Q: The target is D-lactate dehydratase, with this sequence: MSPPRRALIAITSASASLFQGTETTGLFITEALHPYNVLTAAGFEVDLASETGTYTPDWLSQQPDFLNGDDLATWSNPDSEFRKKLDNMIKASELDPSKYGLFYASAGHAALIDYPTATSLQSIAAQVWANGGIVSSVCHGPAIFANLIDPTTNEPLIKGKRITGFTTEAENTMKIMEELRSWGSEMVEEVADRLGAVYKRAPGIWDDFHVVDGRLVTGQNPASATSTAEAAVAVFETL

The starting minibinder is: QMTSKAYQNMFMKRMFYLLLVAQDKKLAELDPDSEQAEAIQEQFDEIAEASFELMDEDPSTEGFTEEELEYIRELRRR

A: All structures and effects on binding here are computed rather than measured, so they may be mistaken.

Q: What does M15K do? In the binder's first helix, Met15 rests against the target's Met174 and Trp206.

A: This design is predicted to bind far worse than the start. Lys15 reaches the same residues and the target's Phe66 too, but burying a charge among these nonpolar side chains is probably costly. Met15 stays.

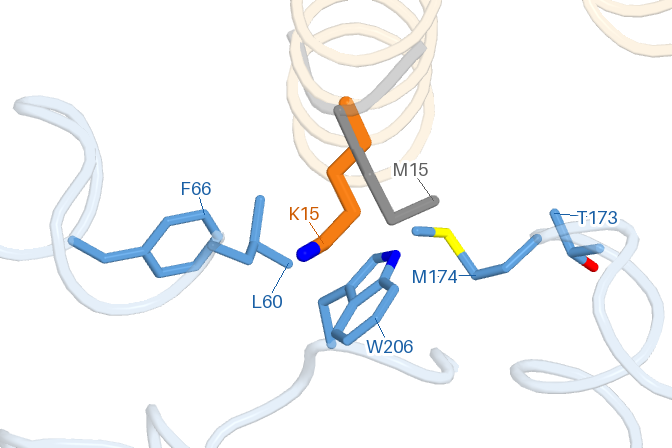
M15K, with the old side chain in gray, the new one in orange, and target residues including Phe66, Met174 and Trp206 in blue. These views use one predicted model apiece and draw its polar contacts as dashes; the text counts only contacts that most of the models share.

Q: What about E46D, in the second helix, where Glu46 lies against the target's Lys175?

A: Predicted binding is about the same, and the change is not kept. The shorter Asp46 only grazes Lys175, which suggests that close contact here matters little.

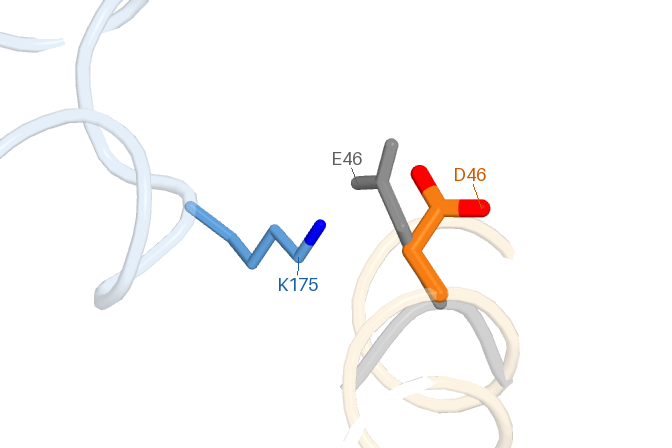
E46D beside the target's Lys175.

Q: On the same helix, Ala39 touches the target's loop residue Gln20. How does A39E fare?

A: It is predicted to bind worse, so alanine remains. Glu39 still meets Gln20, but the binder's Gln43 loses its hydrogen bond to the target's Glu179. The larger, charged side chain may disturb how this helix sits.

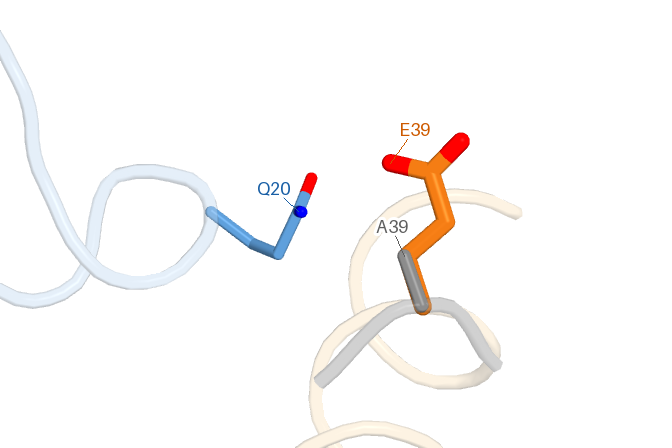
A39E next to the target's Gln20.

Q: And M15N, back where the binder meets the target's Met174 and Trp206?

A: The design is predicted to bind far worse than the start and is set aside. Asn15 makes only glancing contact with the target's Leu60, Phe66 and Trp206. It seems too short and polar for this hydrophobic patch.

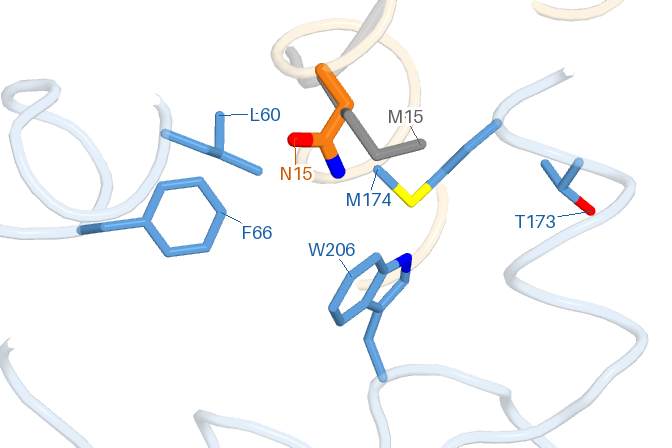
M15N among the target's Leu60, Phe66, Met174 and Trp206.

Q: What happens with A39G/I47V? In the second helix, Ala39 touches the target's Gln20, and Ile47 its Phe19 and Lys175.

A: The pair is predicted to bind worse, and neither change is kept. Gly39 hardly reaches Gln20, Val47 retains only Lys175, and the binder's Gln23 comes away from the target's Thr22. Reduced packing or glycine's tendency to loosen a helix could be responsible, but the two changes cannot be judged separately.

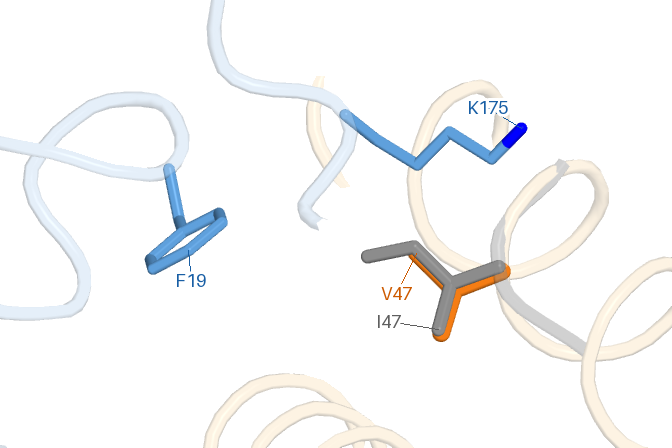
I47V with the target's Phe19 and Lys175.

Q: How about L18V/I40Y? Leu18 in the first helix contacts the target's Gln63, while Ile40 in the second contacts its Gln20 and Thr22.

A: This design is predicted to bind worse, leaving the start as the best design so far. Both positions keep their partners, Val18 adds the target's Trp59, and Tyr40 hydrogen-bonds to the Gln20 backbone. However, the binder's Gln36 loses its own bond to that backbone, its Gln43 loses the bond to the target's Glu179, and its Gln8 leaves the target's Gly204. The new contacts may come at the expense of more useful ones, though neither change can be blamed alone.

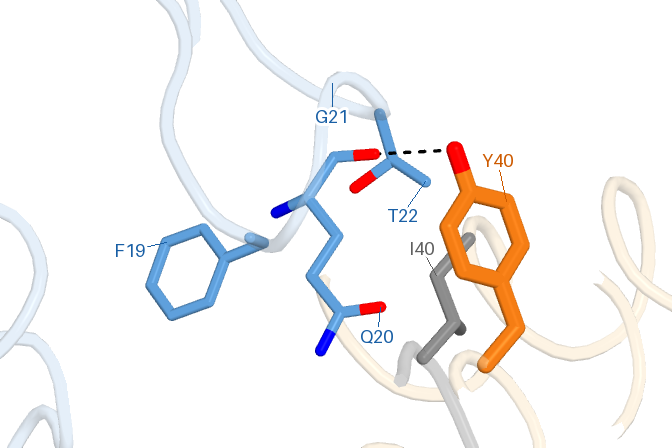
I40Y alongside the target's Phe19, Gln20, Gly21 and Thr22.

Q: Met12, in the first helix, leans on the target's Thr173. What does M12Y do?

A: With tyrosine there, the design is predicted to bind worse, so Met12 stays. Tyr12 keeps Thr173 and adds the target's Ile205 and Trp206, hydrogen-bonding to the latter. Meanwhile the binder's Gln8 gains a bond to the Ile205 backbone but loses its hold on Trp206 and the target's Asp207. The bulky ring probably competes with Gln8 for this loop.

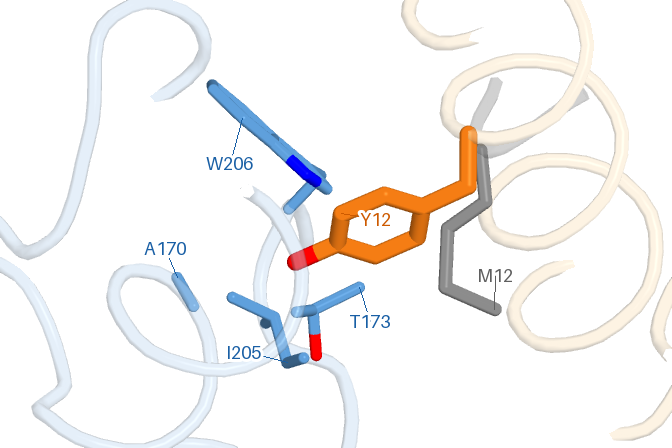
M12Y near the target's Thr173, Ile205 and Trp206.

Q: What about Q8L? Gln8, also in the first helix, touches the target's Gly204 and Trp206, and hydrogen-bonds to Asp207 and the Trp206 backbone.

A: It is predicted to bind worse and is dropped. Leu8 touches only Trp206, and the binder's Ser4 also loses its bond to Asp207. Leucine's side chain cannot form hydrogen bonds, which this loop appears to favor.

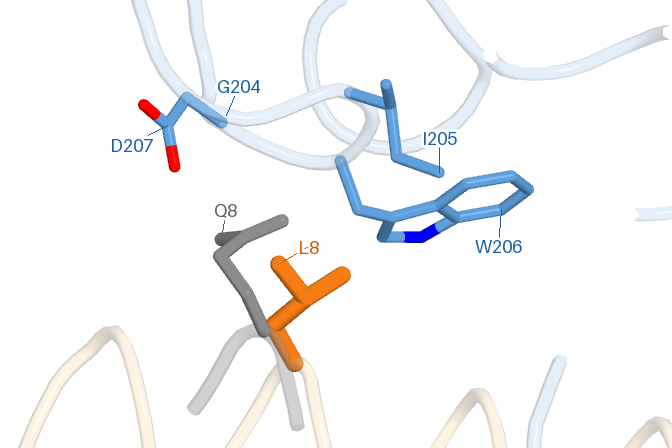
Q8L at the target's Gly204, Ile205, Trp206 and Asp207.

Q: Phe16 in the first helix sits against the target's Thr173. What comes of F16R?

A: The result is predicted to bind far worse, and Phe16 is retained. The binder shifts on the target, with Arg16 forming a salt bridge to the target's Asp65. The binder's Ser4 loses its bond to Asp207, and its Gln8 loses Gly204 and the bond to the Trp206 backbone. The new charge pair apparently cannot make up for a weakened grip on that target loop.

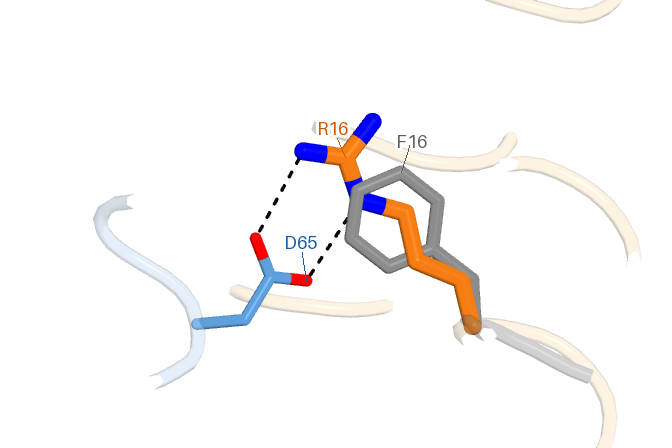
F16R and the target's Asp65, with the old binder laid onto the new pose.

Q: How does M15I compare, given that Met15 contacts the target's Met174 and Trp206?

A: This one is predicted to bind better and becomes the best design so far. Ile15 keeps Trp206 and trades Met174 for the target's Leu60. Unlike lysine or asparagine, it is hydrophobic, and its compact, branched shape may fit the patch more snugly than flexible methionine.

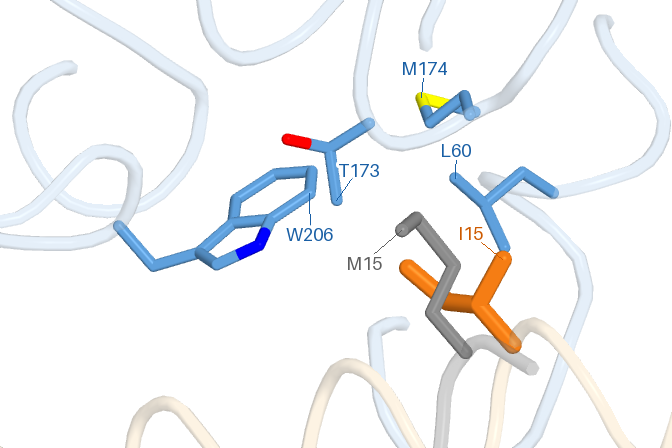
M15I amid the target's Leu60, Thr173, Met174 and Trp206.

Q: With Ile15 in place, the binder's Phe16 only brushes the target's Thr173. What does F16D do?

A: It is predicted to bind far worse than the best design so far and is discarded. Asp16 finds no stable partner, the binder's Met12 loses the target's Trp206, and its Ile47 loses the target's Phe19. So faint an original contact hardly explains so large an effect. Perhaps the ring supports nearby packing, whereas aspartate is charged and poorly suited to a helix.

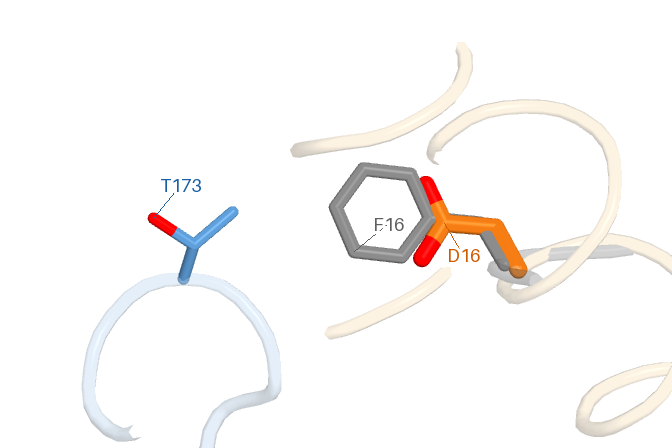
F16D with the target's Thr173.

Q: And R14Y? Arg14, in the first helix, makes a salt bridge with the target's Asp65.

A: The design is predicted to bind about as well, so Arg14 stays. Tyr14 scarcely reaches Asp65, while the binder's Gln8 gains a hydrogen bond to the backbone of the target's Ile205. The salt bridge may contribute little, or the new bond may offset its loss.

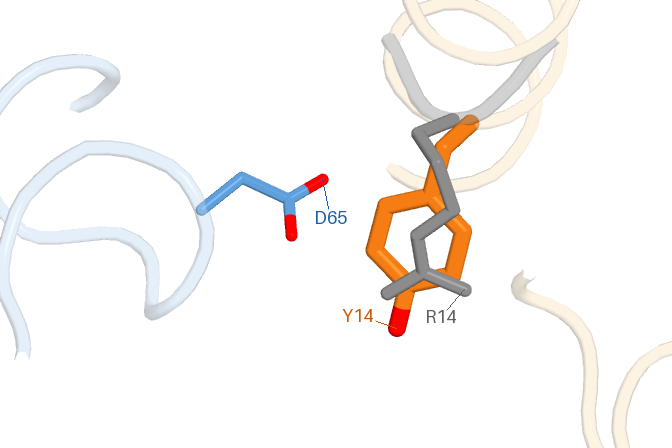
R14Y beside the target's Asp65.

Q: What about Q8N? The binder's Gln8 currently rests on the target's Trp206 and hydrogen-bonds to its backbone and to Asp207.

A: Asparagine gives a design that is predicted to bind better, making M15I/Q8N the best design so far. Asn8 keeps those interactions, touches the target's Gly204 and bonds to its Ile205 backbone. Elsewhere, the binder's Tyr7, Leu18 and Ala22 pick up the target's Trp206, Asp65 and Glu23 respectively, though its Ile47 leaves the target's Phe19. A shorter side chain with the same amide probably lets the helix settle closer while keeping the bonds that leucine cannot make.

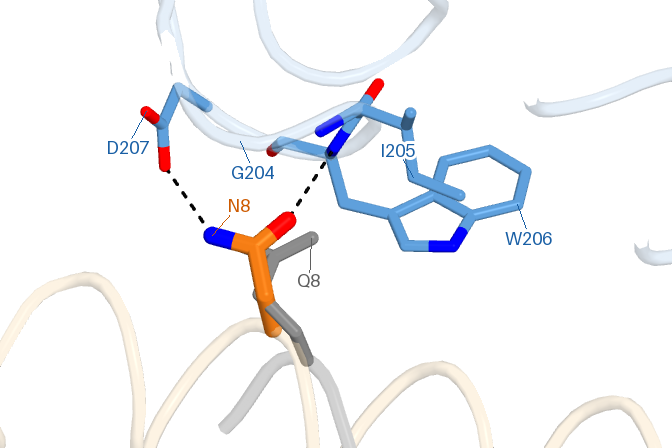
Q8N against the target's Gly204, Ile205, Trp206 and Asp207.

Q: E46Q removes the charge from the binder's Glu46, which touches the target's Lys175. What follows?

A: Predicted binding is essentially unchanged, and Glu46 remains. Gln46 still meets Lys175. The binder's Gln23 gains a bond to the backbone of the target's Phe19, while its Ala22 loses the target's Glu23. A negative charge seems unnecessary at position 46.

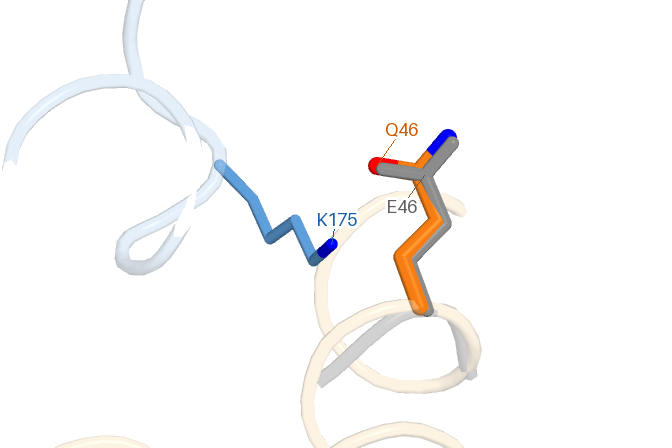
E46Q next to the target's Lys175.

Q: Early in the first helix, Ser4 hydrogen-bonds to the target's Asp207. How does S4R fare?

A: It is predicted to bind much like the best design so far and is not carried forward. Arg4 lies against Asp207 without the hydrogen bond, and the binder's Tyr7 loses the target's Trp206. Simply placing opposite charges together appears to bring no net gain here.

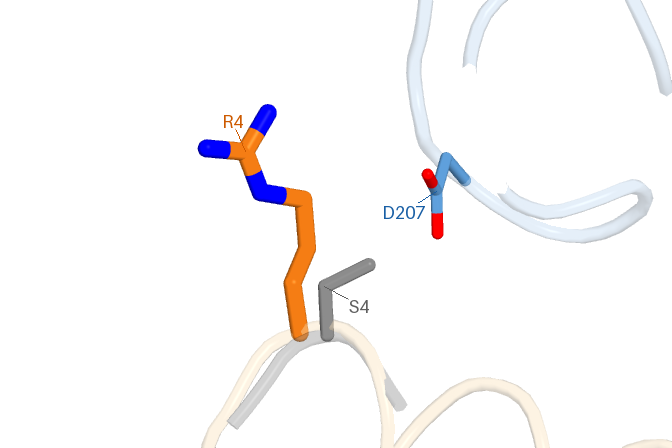
S4R near the target's Asp207.

Q: What does F16Y/L19I do? Both are in the first helix, where Phe16 contacts the target's Thr173, and Leu19 its Phe19 and Trp59.

A: The design is predicted to bind better, and both changes join the best design so far. Tyr16 stays against Thr173 and adds a hydrogen bond to its backbone, while Ile19 keeps Phe19 but gives up Trp59. The binder's Gln23 now touches the target's Phe19 and bonds to its backbone, and the binder's Ala22 leaves the target's Glu23. Tyrosine plausibly helps by adding a hydroxyl to the ring that arginine and aspartate lack, but the gain can only be credited to the pair.

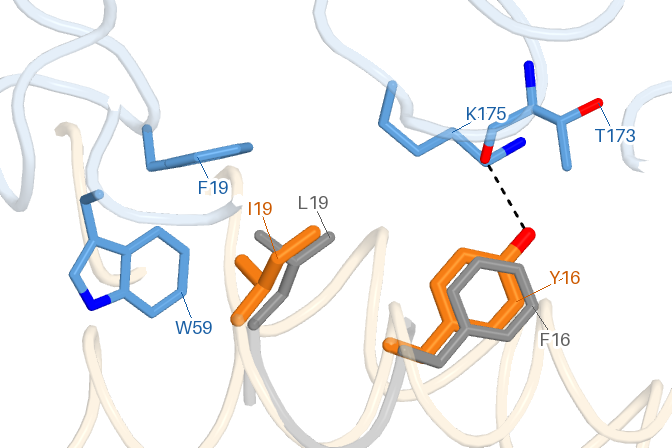
F16Y/L19I with the target's Phe19, Trp59, Thr173 and Lys175.

Q: Farther along that helix, Lys26 touches the target's Thr22. What about K26S?

A: There is little difference in predicted binding, so Lys26 stays. Ser26 only skims Thr22, and the binder's Ala22 regains the target's Glu23. The long side chain seems dispensable.

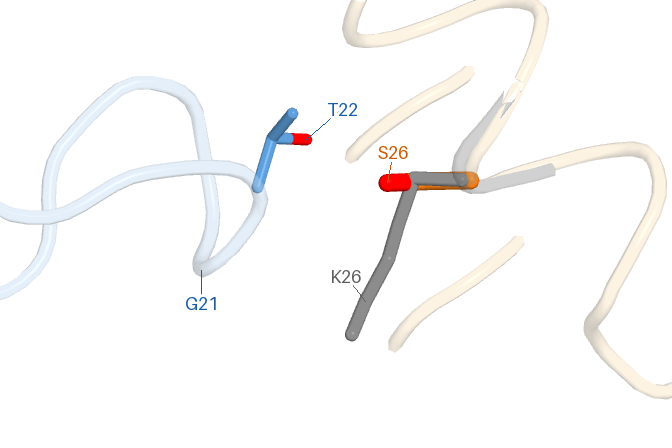
K26S beside the target's Gly21 and Thr22.

Q: Which design is best overall?

A: The one carrying Q8N/M15I/F16Y/L19I. It is predicted to bind far better than the start, and its interface is modelled with confidence.

Its sequence is: QMTSKAYNNMFMKRIYYLILVAQDKKLAELDPDSEQAEAIQEQFDEIAEASFELMDEDPSTEGFTEEELEYIRELRRR

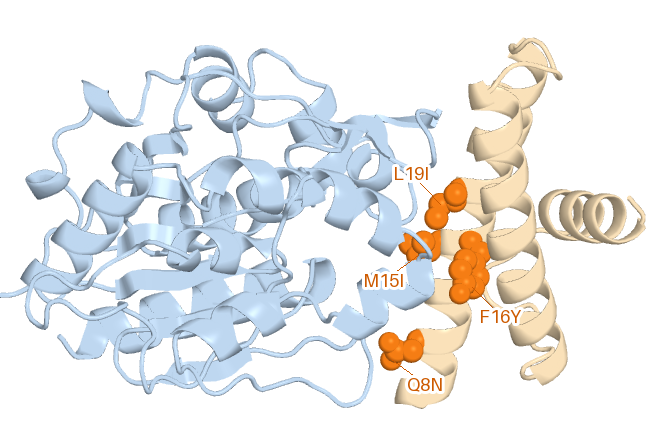
The whole final complex, with the target in pale blue, the binder in pale orange and the Q8N/M15I/F16Y/L19I side chains as orange spheres.

Q: What does this target want from a binder?

A: The predictions favor a first helix with a hydrophobic center flanked by hydrogen bonds to the target's backbone. The binder's Phe11, Met12 and Ile15 together cover the target's Leu60, Phe66 and Trp206, and isoleucine is the best of the residues tried at position 15. Binder position 8 favors a short amide that bonds to the target loop from Gly204 to Asp207. Position 16 favors an aromatic ring by the target's Thr173, with the best result coming from Tyr16 together with Ile19, which rests on the target's Phe19.

In the second helix, the predictions favor keeping Ala39, Ile40 and Ile47, though the isoleucines are changed only in paired designs. They also favor preserving the hydrogen bonds from the binder's Gln36 and Gln43 to the target's Gln20 and Glu179. Binder positions 4, 14, 26 and 46 tolerate the alternatives tried.

Above all, the predictions argue against charged or small polar residues at binder position 15 and against a charge in place of the ring at 16. They also disfavor leucine at 8, tyrosine at 12 and glutamate at 39, each of which costs existing hydrogen bonds.